# Side-chain swaps in a minibinder against a Natrialbaceae metal-dependent transcriptional regulator

The site on this metal-dependent transcriptional regulator from Natrialbaceae mixes aromatic and aliphatic side chains with arginines and acids. A binder had to cover that nonpolar surface while accommodating the charges around it. All structures and outcomes described here were computed, and none was measured in an assay.

Target sequence, possibly a single domain of the protein: MDTTASSSRELSRVTRADSRRECPDPDSTNVLTATSGWYLLGGYWLSGRGTRCVRVGELAERLSVAPASVTEMVDVLADTLLLETEPYAGFELTDRGTVHAEALAWRQCVVATFFDRTLSYAIDDETAYRIGYELPGPGLVRLERRIDRPRERTCRRLADDGTCLVGTFG

Starting binder: MEEEKEEDEDEELIPVLKLMWRILYKILEKRDKKYPISPEMLKKMNSIMAQLESPEPKTLDEWIEVQKEYLKLMREVKKKKKKQ

The binder had 84 residues, so every residue numbered above 100 below belongs to the target. Binder helix 1 ran from target R149, R146 and R142, across F114, F115, I131 and L135, to T127 and D124. Helix 3 lay against T118, L119, S120 and Y121. Each step applied several swaps to the running best, initially the starting binder, and was compared with it.

## 1. M20R + L24Q + R75S

With M20R + L24Q + R75S, the design ranked far worse. M20, in helix 1, had packed against target F114, F115, I131 and L135, whereas arginine formed a salt bridge with E134 instead. Q24 kept I131 but lost F115. In helix 3, S75 gave up the hydrogen bond to the S120 backbone, and the binder shifted on the target. The new ion pair probably could not repay the lost nonpolar burial.

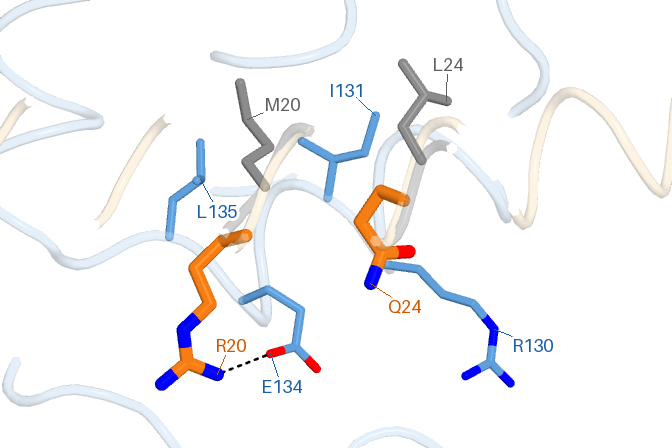
M20R and L24Q near I131, E134 and L135, with the old binder laid onto the new pose (old side chains gray, new ones orange, target residues blue). Only one of the repeated predictions is pictured each time, with dashes for its possible hydrogen bonds; the discussion ignores those that don't recur across predictions.

## 2. D10E + L60E + I64V

The calculation disfavored D10E + L60E + I64V. D10 had paired with target R146 and R149, but E10 found no stable partner. E60 turned a glancing contact into salt bridges with R142 and R146, and V64 stayed on T118. Meanwhile, binder E12 lost R142 and L13 lost L143, suggesting that the added acid mainly redistributed existing interactions.

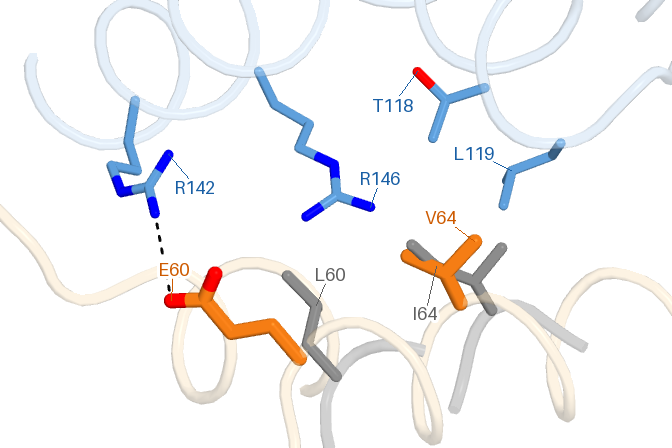
I64V and L60E with target T118, L119, R142 and R146.

## 3. L13Y + L19V + K68L

L13Y + L19V + K68L ranked far worse, and the binder could no longer be placed reliably. L13 had rested on target R142, L143 and R146, L19 on L135 and P136, and K68 on L119. Tyrosine may have been too bulky for position 13, but without a dependable structure the cause remained open.

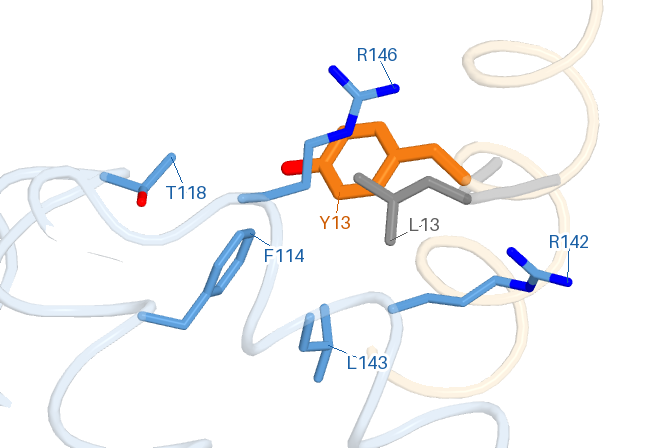
L13Y with target F114, T118, R142, L143 and R146.

## 4. E6D + I23T

E6D + I23T left the ranking about level and was not retained. The shorter D6 lost the salt bridge to target R149. T23 kept I131 and E134 but not L135, which binder V16 now touched. Threonine preserves the branched shape of isoleucine, which may explain why a more polar residue was tolerated.

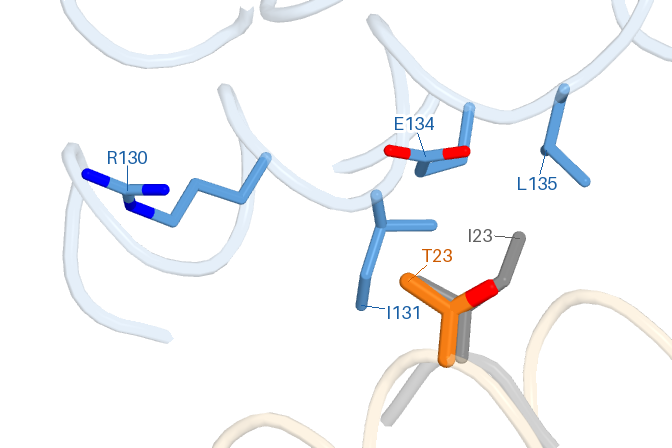
I23T with target R130, I131, E134 and L135.

## 5. L19K + I64R + K68M

The design carrying L19K + I64R + K68M ranked worse. K19 packed on target L135 and P136 as leucine had, and M68 preserved the contact with L119. In helix 3, I64 had sat against T118, but arginine only grazed T118 and L119. That lost packing was a plausible cost, although binder I27 also left T127.

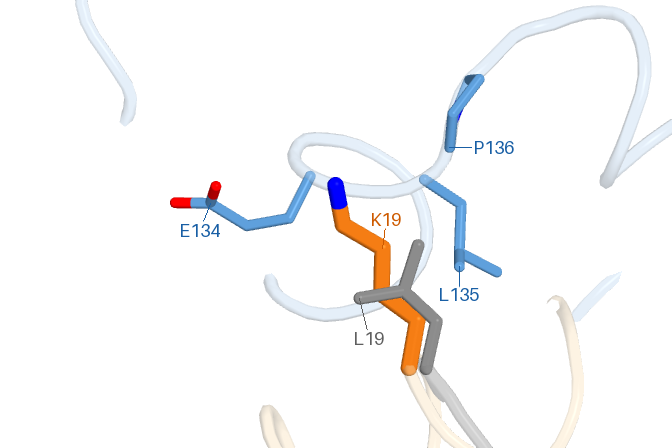
L19K with target E134, L135 and P136.

## 6. E12D + L13D

E12D + L13D was strongly disfavored by the calculation. D12 retained the salt bridge to target R142. D13 paired with R142 and R146, replacing leucine's packing against those residues and L143. The binder moved, and its M20 lost I131. Position 13 appeared to need hydrocarbon, even beside arginines, whose long stems offer nonpolar surface.

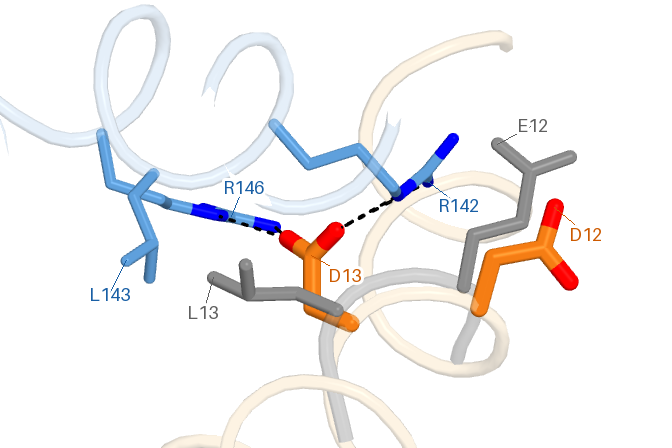
L13D and E12D with target R142, L143 and R146.

## 7. L13V + K68W

The pair L13V + K68W ranked worse. V13 touched only target R146, and W68 scarcely reached L119, where the lysine had packed. The salt bridge from E12 to R142 disappeared, as did the contacts of L24 with F115 and I27 with T127. Packing seemed to loosen along helix 1, though neither swap could be singled out.

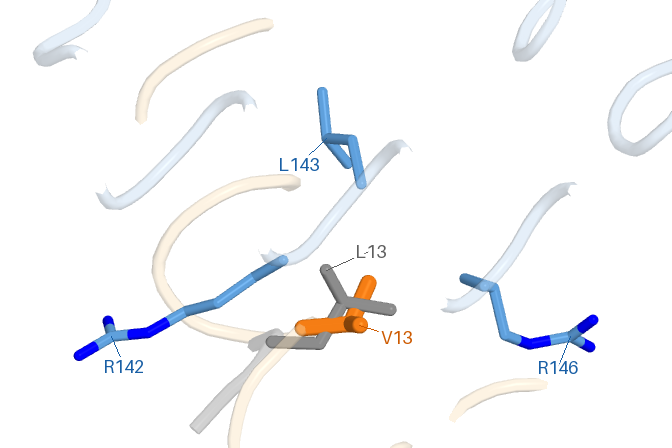
L13V with target R142, L143 and R146.

## 8. L13Q + I23K + I27H

Combining L13Q + I23K + I27H gave a design that ranked far worse. Q13 kept only target R142, and K23 lost I131. H27 moved off T127, packed against R130, I131 and E134, and hydrogen-bonded to E134. Helix 1 had exchanged aliphatic side chains for polar ones, and the added hydrogen bonding probably did not offset the cost of removing them from water.

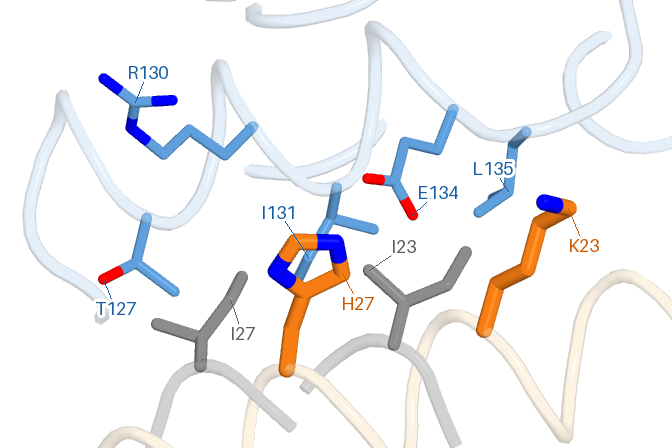
I23K and I27H with target T127, R130, I131, E134 and L135.

## 9. D10I + E12T + R31E

D10I + E12T + R31E was disfavored. I10 lost the salt bridges to target R146 and R149, while T12 touched R142 without a charge to pair with it. At the other end of helix 1, R31 had bridged to D124 and hydrogen-bonded to T127, but glutamate merely brushed T127. Binder K30 also came close to the like-charged R130. Poorer charge matching was the likely explanation.

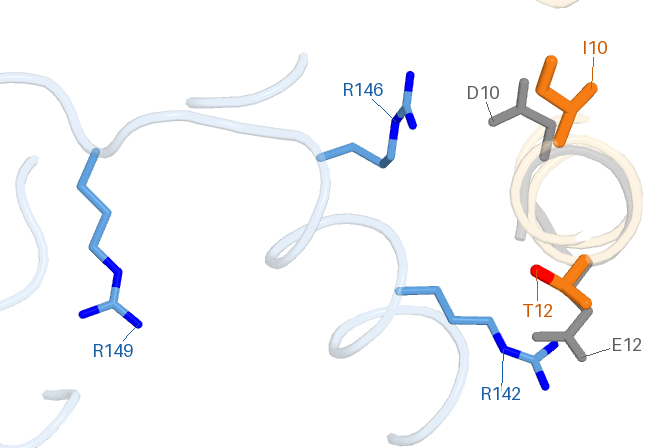
E12T and D10I with target R142, R146 and R149.

## 10. I27L + L71K

After I27L + L71K, the design ranked far worse and had no trustworthy placement on the target. I27 had packed on T127 and R130, and L71, in helix 3, on F115, L119 and Y121. Putting a charge into that largely nonpolar cluster seemed the likelier problem, since I27L changed only the branching.

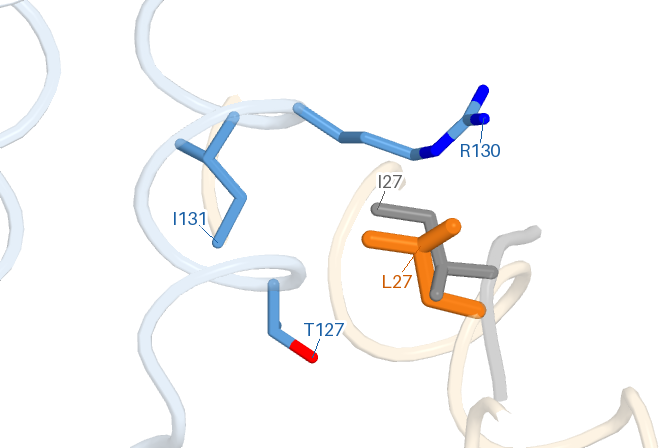
I27L with target T127, R130 and I131.

## 11. E9D + L19K + L71F

E9D + L19K + L71F ranked about the same as the running best and was set aside. Position 9 switched its salt bridge from target R149 to R142, and K19 again lay on L135 and P136, presumably through its hydrocarbon stem. F71 kept leucine's partners F115, L119 and Y121, showing that the modelled cluster could accommodate a ring.

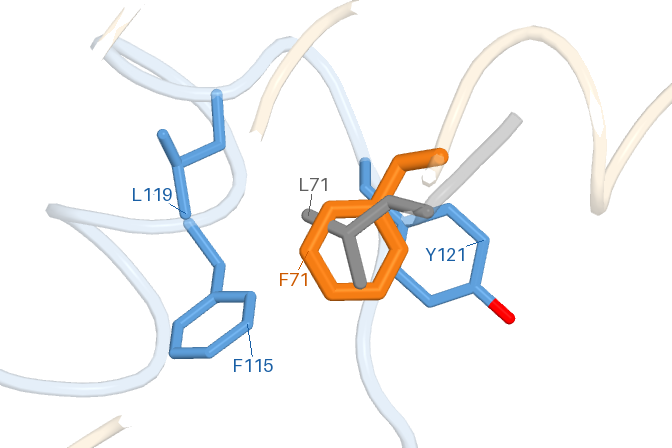
L71F with target F115, L119 and Y121.

## 12. Q67M + L71F

Q67M + L71F ranked better and became the running best. Like the glutamine before it, M67 only skimmed target L119. F71 again met F115, L119 and Y121, while binder I27 lost T127. A phenyl ring could fill this aromatic cluster more fully than leucine, but the contacts did not explain the gain. L71F had also appeared in the level result of step 11, so it could not take sole credit.

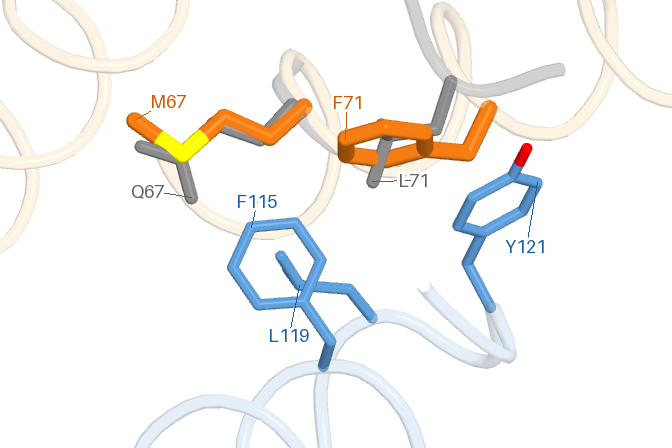
L71F and Q67M with target F115, L119 and Y121.

## 13. E12A + M20Y + K68A

The calculation strongly disfavored E12A + M20Y + K68A and produced no dependable binding arrangement. The alanines removed the side chains that had engaged target R142 and L119. Tyrosine put a rigid, hydroxyl-bearing ring where flexible M20 had fitted among F114, F115, I131 and L135. Crowding, lost contacts or both could have been responsible.

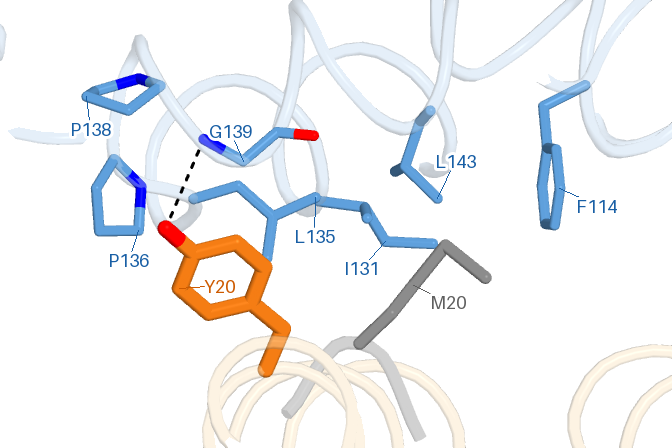
M20Y with target F114, I131, L135, P136, G139 and L143.

## 14. L13I + L19K + I23V

L13I + L19K + I23V made little difference to the ranking and was not kept. I13 touched only target R146, K19 held L135 and P136, and V23 kept I131 and E134 but lost L135. Position 23 thus tolerated another small branched residue. Because I13 had the same partner as V13, the reduced reach of valine was unlikely to explain step 7 by itself.

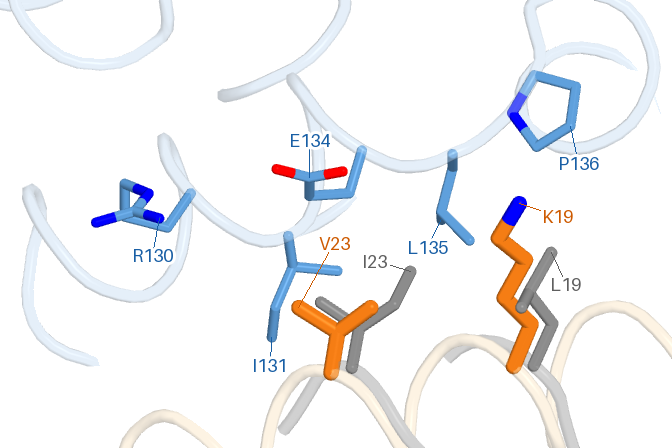
I23V and L19K with target R130, I131, E134, L135 and P136.

## 15. D8E + L13I + L24F

D8E + L13I + L24F was favored by the calculation and replaced the running best. Position 8 had no lasting target contact before or after, and I13 again touched only R146. In the preceding running best, L24 had reached only I131, whereas F24 packed against F115, I123, T127 and I131. Binder I27 regained T127, although R75 no longer packed on Y121. The ring's wider coverage of nonpolar surface was the most plausible source of the gain, but it was not tested alone.

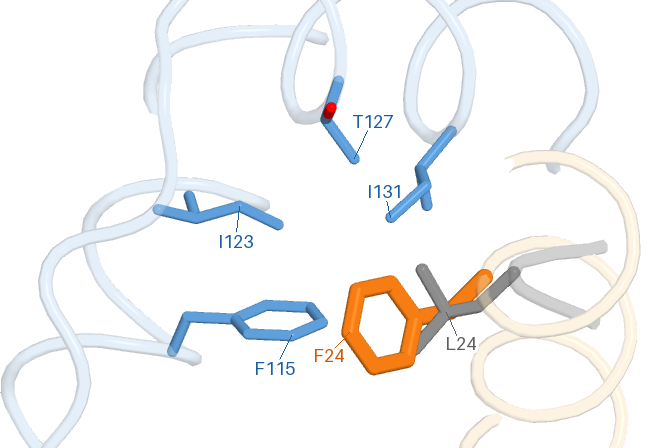
L24F with target F115, I123, T127 and I131.

## 16. V16L + M20V

With V16L + M20V, the ranking was far worse. L16 met target G139 and L143 just as valine had. V20 kept F115 and L135 but lost F114 and I131, and new helix 3 contacts with L119 and Y121 did not make up the deficit. Valine was probably too short to span this patch, though the extra bulk at position 16 may also have mattered.

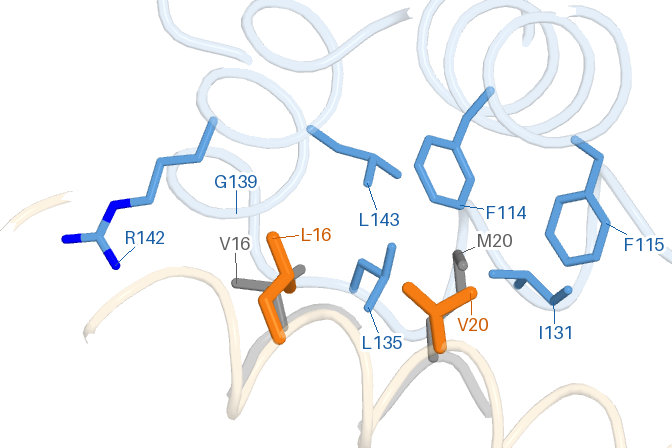
M20V and V16L with target F114, F115, I131, L135, G139 and L143.

## The final design

The best design overall came from step 15 and carried D8E + L13I + L24F + Q67M + L71F. It ranked far better than the starting binder, and its interface was predicted with confidence.

Final binder: MEEEKEEEEDEEIIPVLKLMWRIFYKILEKRDKKYPISPEMLKKMNSIMAQLESPEPKTLDEWIEVMKEYFKLMREVKKKKKKQ

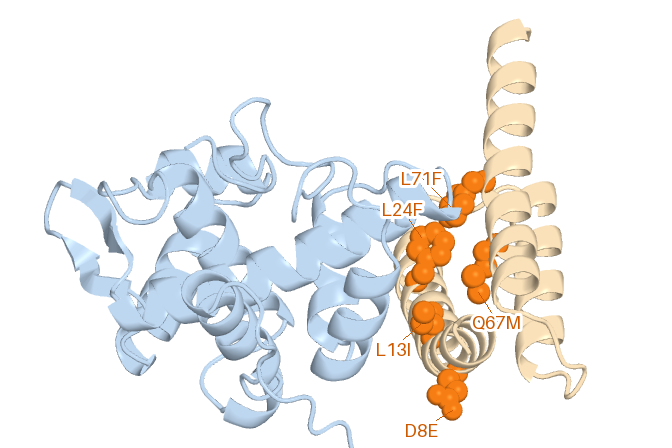
The final complex, with the target in pale blue, the binder in pale orange and side chains that differ from the start as orange spheres.

## What the target wants from a binder

The predictions favored a nonpolar core built around target F115 and I131. Binder M20 supplied a long, flexible side chain, and every design that replaced it ranked far worse, albeit alongside other swaps. Phenylalanines at 24 and 71 each arrived in a favored step, the first reaching I123 and the second lying against L119 and Y121. Supporting packing came from V16, L17, I27, I64 and the stem of K68.

Position 13 was best served by leucine or isoleucine against target R146. Positions 19 and 23 were more forgiving, accepting lysine at 19 and threonine or valine at 23.

The favored charges sat at the edges, with binder E12 pairing with R142, D61 with R146 and R31 with D124, while R75 hydrogen-bonded to the S120 backbone. The predictions argued against stripping the charges from positions 12 and 31, introducing charged or polar residues at 13, 20, 24 or 71, and trading core packing for additional salt bridges.